Scientist: The target is a DUF951 domain-containing protein from Chloroflexota: MTQLDIQVDDVVHLRKQHPCGGWQWRVFRIGADIGIVCLTCHRRLMLPRHKFRKAIKTIEHRRSAQPENGDSLLLSESSTSGNP

The starting antibody Fv, numbered sequentially along each chain, is: VH: QVQLVQSGAEVKKPGASVKVSCKASGYTFTDYLIHWVRQAPGQGLEWMGYINPGNGNTKYAQNFQDRVTMTRDTSISTAYMELSRLRSDDTAVYYCARLNIFSNEEDKRDYWGQGTTVTVSS VL: DIVMSQSPSSLSASVGDRVTITCKSSQSIYYDLDGENALAWYQQKPGKSPKLLIYWASTRASGVPDRFSGSGSGTDFTLTISSLQPEDFATYYCQQLYSGITFGQGTKLEIK

Backbone model:
Amino acid sequence: MTQLDIQVDDVVHLRKQHPCGGWQWRVFRIGADIGIVCLTCHRRLMLPRHKFRKAIKTIEHRRSAQPENGDSLLLSESSTSGNP
Amino acid sequence: QVQLVQSGAEVKKPGASVKVSCKASGYTFTDYLIHWVRQAPGQGLEWMGYINPGNGNTKYAQNFQDRVTMTRDTSISTAYMELSRLRSDDTAVYYCARLNIFSNEEDKRDYWGQGTTVTVSS
Amino acid sequence: DIVMSQSPSSLSASVGDRVTITCKSSQSIYYDLDGENALAWYQQKPGKSPKLLIYWASTRASGVPDRFSGSGSGTDFTLTISSLQPEDFATYYCQQLYSGITFGQGTKLEIK
């Protein structure tokens, strides 16, 4: 139904603070699961897409939309945060 | 290696403010939160809040929300906690701490400053 | 705020004893993203800074002897010291990190 617009290197702000005190995670892998790494404690997690979608509040894109080899995965319904 | 060194003991009168410093070394200062925790004589540990040195964002415990300010100076890797409108029950040892144990680093432990004694008396 | 209630408040024990200390949170502290309970245990000796023993309820921090173990989930947690050593006489605190930070009131472990 609704498609997420995420790319590798996107920074996501989660709805709930991680116990390390961090809020922001970088996407390092997009596949069947989404790989994220906490920018505060550097913990790595692999989440099913539905769990990832439920957990994020906002997405901040870091890459150009036109990668050289077309490996960008465009998922619509992105929600840009104004709140870090 | 990782080290948090705090400023020296303070004696203050009620109604004054105190500002405690915490100088970090041995790691990238902006990569980890600095928490502030205090302990009154004979009492337990009380979390006051944290600062993210990378962007300056803070979160304060509800009890301190209107009296505490946490700042940092990244050029000297130093965090600060200022507590205003002091009263006698603010007498405590104040600690800064790096409570981040979830990193990919092999050495999984907290790092705490040595503590700063603040005495509030008339 | 999540309240952390420790029991007992104090206890006396001998070197070699097995000791358990319990900690109960006012609500579940299971952190769904990680699939872990956001619970830590600290040791503090008089005049010293606290020292982390256990995080994620059951994982020992670096350099912590294997006689220290943590267990529990949801709201009920236990720290166990399987064979007390002279250096283990201290005050122990549980800590939740699920929503802000709250410490238990502490458990003072004294030599009998």

Colleague: All the structures and binding outcomes we discuss are computed predictions, with none measured experimentally.

Scientist: What happens with VL Gly35Glu? That glycine, in CDR-L1, makes no lasting contact with the target.

Colleague: The mutation is predicted to improve binding. The glutamate forms a salt bridge with Lys51, on a target helix, so the gain probably comes from placing a negative charge within reach of that lysine. This mutant becomes the parent sequence.

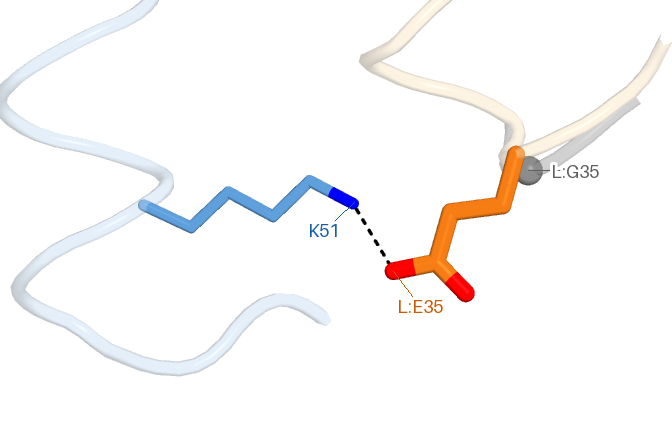
VL Gly35Glu beside target Lys51, with the old residue in gray, the new side chain in orange and the target in blue. Dashes in these pictures mark polar contacts in a single prediction; the discussion ignores those that don't recur across predictions.

Scientist: How about VL Ala38Val with VL Trp56Arg? Both original residues rest against Pro19 in a target loop, and the CDR-L2 tryptophan also lies against target Arg43.

Colleague: The modelled interface deteriorates, so the parent sequence stays. The valine still meets Pro19, but the arginine loses that contact and sits close to Arg43. VL Tyr31 and VL Asp34 also lose some contacts. Repulsion between the arginines is a plausible cause, although this pair alone cannot separate the two mutations.

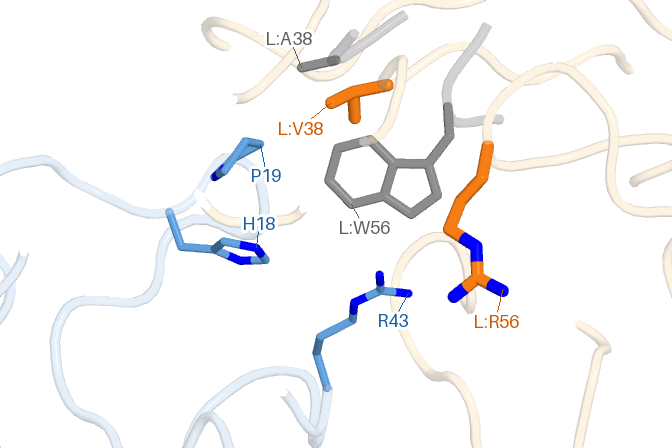
VL Trp56Arg and VL Ala38Val with target His18, Pro19 and Arg43.

Scientist: In CDR-H3, VH Asn104 hydrogen-bonds to the backbone of Arg44, on a target strand. What does VH Asn104Asp do?

Colleague: Predicted binding is about the same, and the mutation is not kept. Aspartate makes that hydrogen bond too, which may be why it is tolerated, though a backbone hydrogen bond from VH Phe102 to target Arg43 disappears.

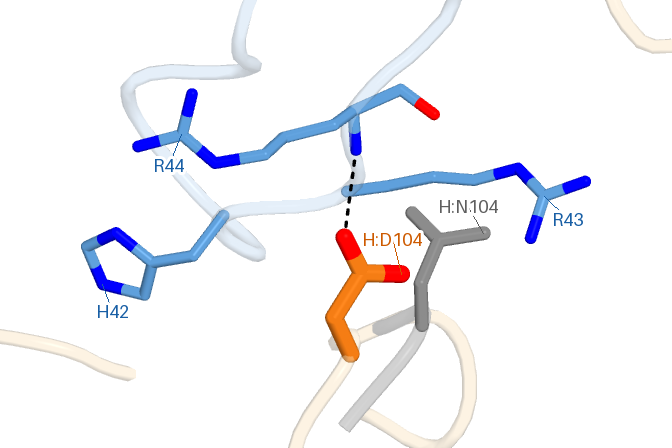
VH Asn104Asp with target His42, Arg43 and Arg44.

Scientist: And VH Asn104Tyr together with VL Tyr98Trp? The original CDR-L3 tyrosine lies against target Lys16 and hydrogen-bonds to it.

Colleague: That pair is predicted to impair binding and is dropped. The new rings touch target Arg44 and Lys16 respectively, but neither keeps its predecessor's hydrogen bond, and the VH Phe102 backbone bond goes again. Packing seems a poor substitute for these polar contacts, but either mutation could be responsible.

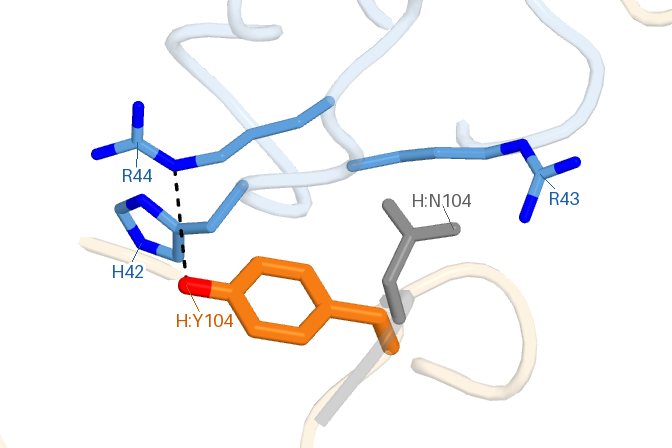
VH Asn104Tyr with target His42, Arg43 and Arg44.

Scientist: VL Leu97, in CDR-L3, only grazes target Pro19. What about VL Leu97Ile?

Colleague: The modelled interface holds level, so leucine stays. Isoleucine sits more fully against Pro19, while VL Tyr31 stops packing against target Gln17. The two changes may offset each other.

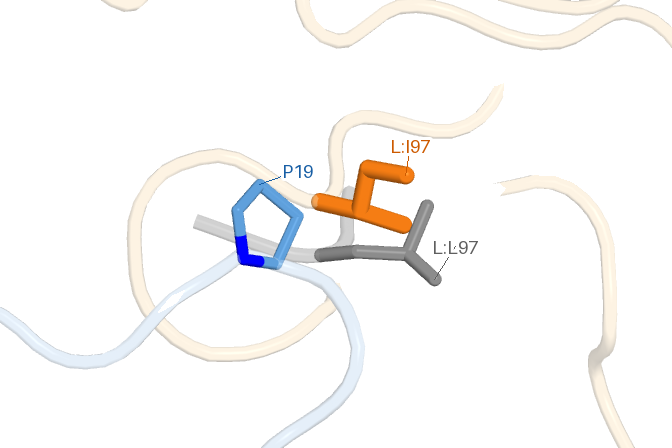
VL Leu97Ile with target Pro19.

Scientist: What comes of VH Asn100Glu, where the CDR-H3 asparagine just brushes target Cys41?

Colleague: It is predicted to impair binding, and the asparagine is retained. Glutamate finds no stable partner on the target. An unpaired charge near the interface might be costly, but so faint a lost contact does not explain the result.

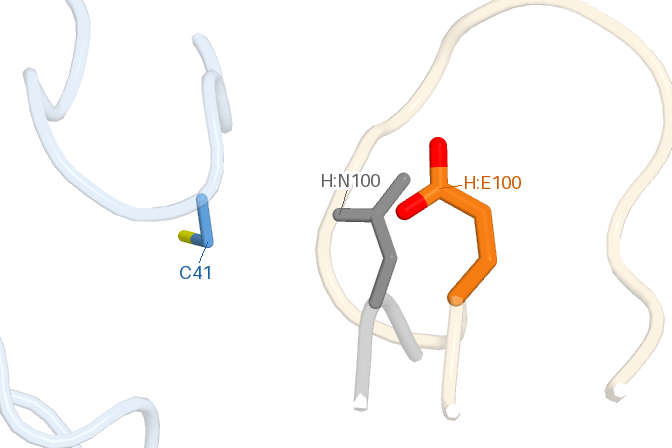
VH Asn100Glu with target Cys41.

Scientist: What does VL Ala38Val do alone, at the CDR-L1 alanine that meets target Pro19?

Colleague: The modelled interface improves, and valine joins VL Glu35 in the parent sequence. It still contacts Pro19, and its extra methyl groups probably fit the proline ring more snugly. The gain comes even though VL Tyr31 loses some contacts and VL Leu33 parts from target Leu14. It also points to VL Trp56Arg as the harmful member of the earlier pair.

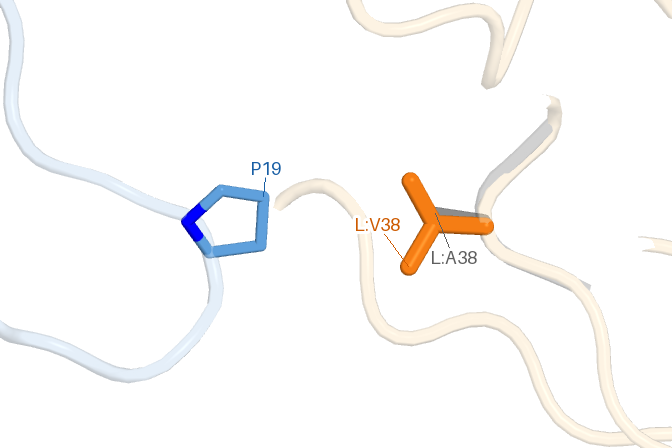
VL Ala38Val with target Pro19, the previous binder superimposed on the new pose.

Scientist: VH Phe102, in CDR-H3, nestles against target His18, Pro19, Cys20 and Cys41, and its backbone bonds to Arg43. How does VH Phe102Val fare?

Colleague: This mutation is predicted to impair binding, so phenylalanine remains. Valine keeps His18, Cys20 and Cys41 but loses Pro19 and the backbone bond, while VL Leu33 regains target Leu14. The aromatic ring likely spans the two target loops better than a short, branched side chain can.

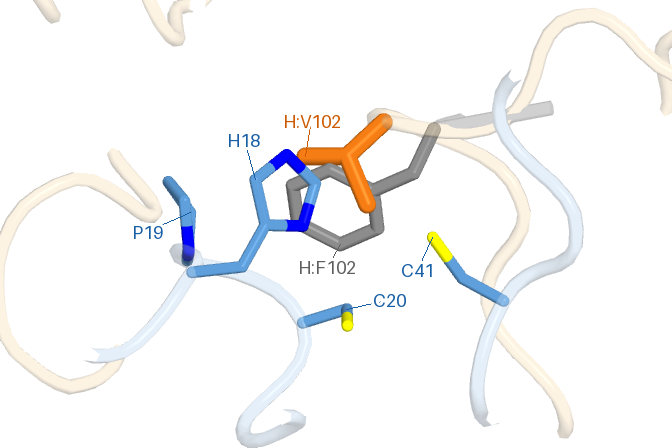
VH Phe102Val with target His18, Pro19, Cys20 and Cys41.

Scientist: Consider VL Tyr31Arg with VL Asp32Gln, both in CDR-L1. The tyrosine covers target Lys16, His18 and Pro19 and hydrogen-bonds to the Gln17 backbone. The aspartate's backbone bonds to target Lys51.

Colleague: The modelled interface deteriorates sharply, and neither mutation is kept. The antibody cannot be placed reliably, so there are no new contacts to interpret. Adding a positive charge and removing a negative one may be unfavorable near the target's lysines, but each mutation's share is unknown.

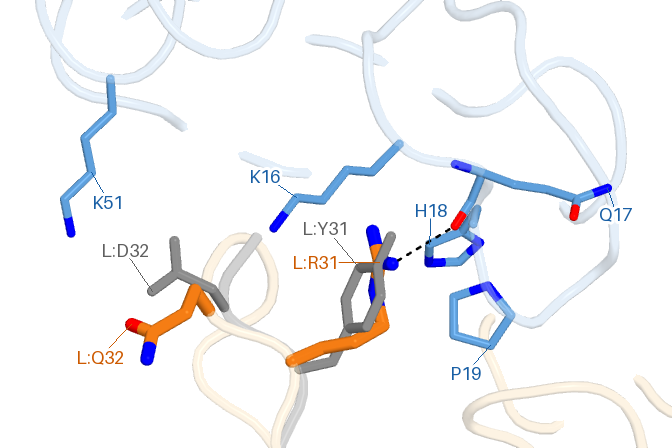
VL Tyr31Arg and VL Asp32Gln with target Lys16, Gln17, His18, Pro19 and Lys51.

Scientist: What about VH Asn104Asp on the present parent sequence? The asparagine now leans on target Arg44 as well as bonding to its backbone.

Colleague: Again predicted binding hardly moves, and asparagine stays. Aspartate keeps the hydrogen bond and adds a salt bridge with target Arg43, but the Arg44 packing and the VH Phe102 backbone bond are lost. Arg43 already pairs with VL Asp34, so a second acidic partner may add little.

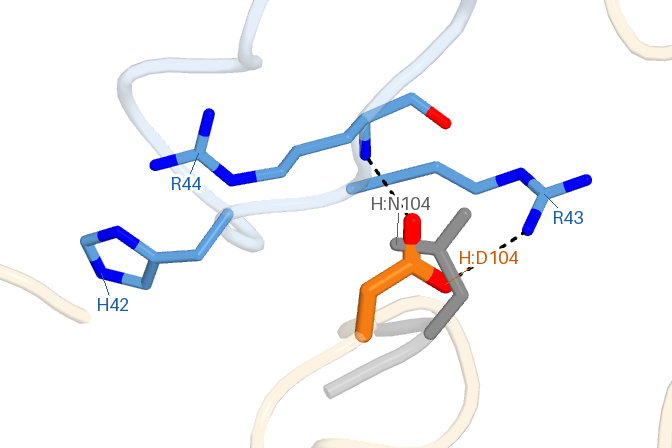
VH Asn104Asp beside target His42, Arg43 and Arg44.

Scientist: VL Leu33, in CDR-L1, sits against Trp25, Leu45 and Leu47 on the target's strands, with a backbone hydrogen bond to Lys51. What follows from VL Leu33Gln?

Colleague: The modelled interface deteriorates, and the mutant is set aside. Glutamine reaches both target leucines but not Trp25, and the backbone bonds from VL positions 32 and 33 to Lys51 vanish. A polar amide is probably a poor match for this hydrophobic patch.

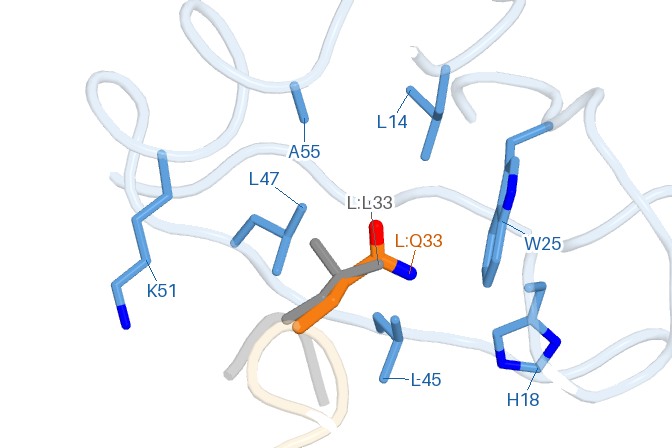
VL Leu33Gln with target residues including Leu14, Trp25, Leu45, Leu47 and Lys51.

Scientist: And VH Asp31Leu? That CDR-H1 aspartate has only glancing contact with target Thr40, His42 and Asn83.

Colleague: Predicted binding is essentially unchanged, as is the parent sequence. Leucine merely skims Thr40 and His42, suggesting that this side chain is too peripheral for its chemistry to matter much.

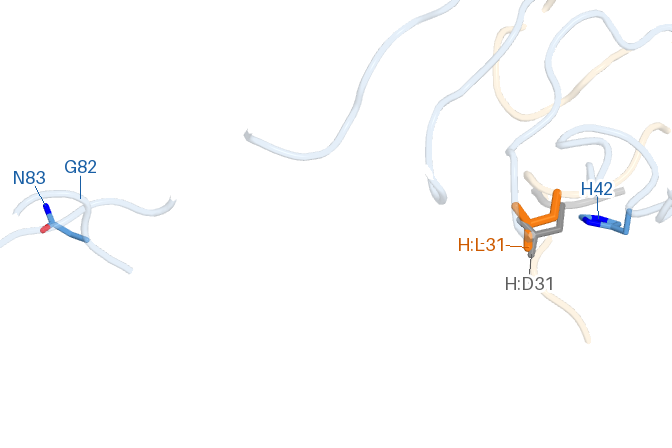
VH Asp31Leu with target His42, Gly82 and Asn83.

Scientist: What of VH Glu105Leu, at a CDR-H3 glutamate that scarcely reaches target His42?

Colleague: It makes no appreciable difference to predicted binding and is not carried forward. Leucine has no persistent target contact, so there seems little to gain or lose here.

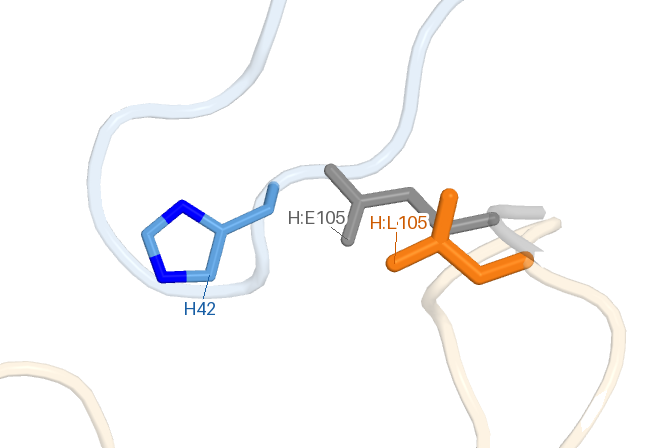
VH Glu105Leu with target His42.

Scientist: Suppose VH Asp31Leu comes with VL Asp34Tyr. The CDR-L1 aspartate hydrogen-bonds to target His18, forms a salt bridge with Arg43, and lies against Arg43 and Leu45.

Colleague: The combination is predicted to impair binding severely and is discarded. No trustworthy bound arrangement emerges. Since VH Asp31Leu alone is neutral, VL Asp34Tyr is the likely cause. Tyrosine cannot supply the charge for the salt bridge, and its ring may be too bulky for the site.

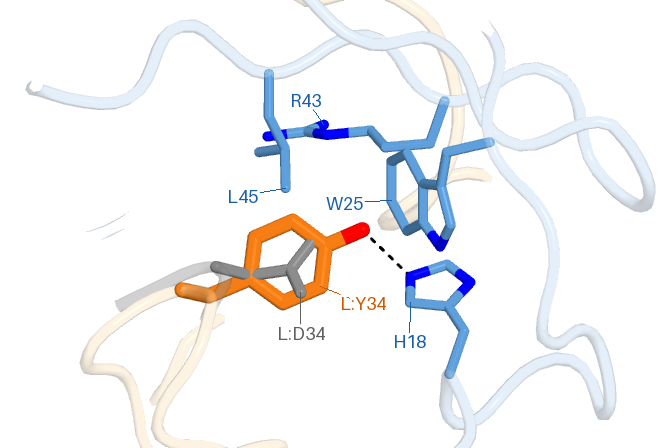
VL Asp34Tyr with target His18, Trp25, Arg43 and Leu45.

Scientist: VH Ser103, in CDR-H3, lightly touches target Cys41, His42 and Arg43. How does VH Ser103Gly compare?

Colleague: The modelled interface is about as good as before, and serine stays. Glycine makes the same faint contacts. VH Asn100 settles against Cys41 while VH Phe102 loses its backbone bond to Arg43, perhaps an even trade within the loop.

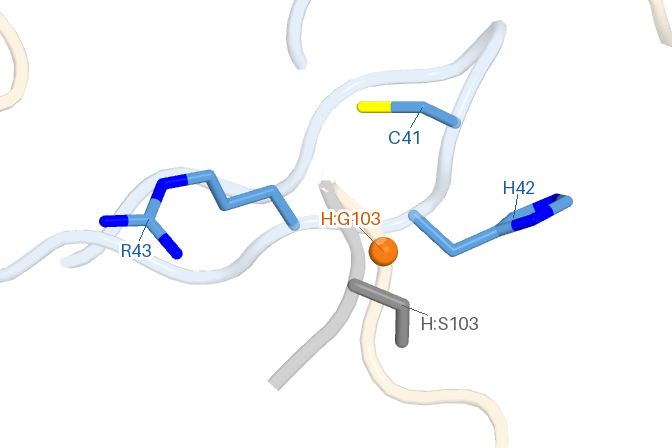
VH Ser103Gly with target Cys41, His42 and Arg43.

Scientist: What about VH Leu33Ile plus VL Tyr31Ser? The CDR-H1 leucine rests on target Thr40, and the tyrosine lies along the target loop from Lys16 to Pro19.

Colleague: Together they are predicted to improve binding, and both enter the parent sequence. Isoleucine keeps the Thr40 contact, while serine only grazes Pro19. VL Leu33 regains target Leu14, and VL Asp34 loses its contact with target Leu45. A smaller residue may let CDR-L1 settle onto the hydrophobic patch, or isoleucine may fit better, but neither mutation can be credited alone. The tyrosine's many contacts are evidently dispensable in this setting.

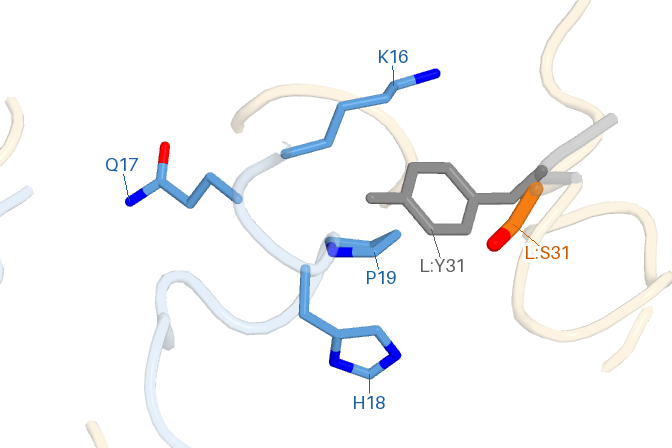
VL Tyr31Ser with target Lys16, Gln17, His18 and Pro19.

Scientist: And VH Asn57Arg, at a CDR-H2 position with no regular target contact?

Colleague: Predicted binding stays much the same, so the mutation is left out. Arginine also fails to engage the target, probably because the position lies outside the contact surface.

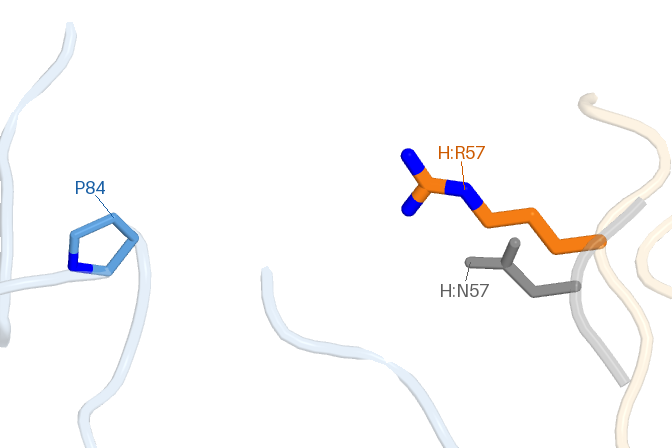
VH Asn57Arg with target Pro84.

Scientist: Which design comes out best overall?

Colleague: The one carrying VH Leu33Ile, VL Tyr31Ser, VL Gly35Glu and VL Ala38Val. Its interface is modelled with confidence, and its predicted binding is far better than the starting antibody's. Its sequence is: VH: QVQLVQSGAEVKKPGASVKVSCKASGYTFTDYIIHWVRQAPGQGLEWMGYINPGNGNTKYAQNFQDRVTMTRDTSISTAYMELSRLRSDDTAVYYCARLNIFSNEEDKRDYWGQGTTVTVSS VL: DIVMSQSPSSLSASVGDRVTITCKSSQSIYSDLDEENVLAWYQQKPGKSPKLLIYWASTRASGVPDRFSGSGSGTDFTLTISSLQPEDFATYYCQQLYSGITFGQGTKLEIK

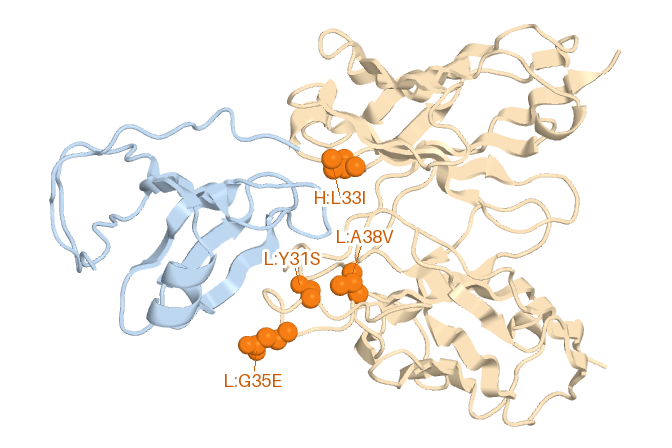
The whole final complex, with the target in pale blue, the binder in pale orange and side chains that differ from the start as orange spheres.

Scientist: So what does this target want from a binder?

Colleague: The predictions favor hydrophobic contacts flanked by well-placed acidic residues. They prefer an aromatic ring at VH 102, against target His18, Pro19, Cys20 and Cys41, and leucine at VL 33, on target Leu14, Trp25, Leu45 and Leu47. Valine at VL 38 suits target Pro19, and tryptophan at VL 56 suits target Arg43. The favored acids are VL Asp34, for target His18 and Arg43, and VL Glu35, for target Lys51, which the VL Asp32 backbone also holds.

Around these, VH Asn100 and VH Asn104 hydrogen-bond to the target backbone at Cys41 and Arg44, with aspartate tolerated at VH 104. Isoleucine at VH 33 and serine at VL 31 are favored as a pair.

The predictions argue against positive charge near the target's basic residues, a polar side chain at VL 33, a smaller one at VH 102 and a bulky, uncharged one at VL 34. Negative charge is not favored everywhere: glutamate at VH 100 finds no partner and is predicted to impair binding. The peripheral mutations at VH 31, 57, 103 and 105 make little difference.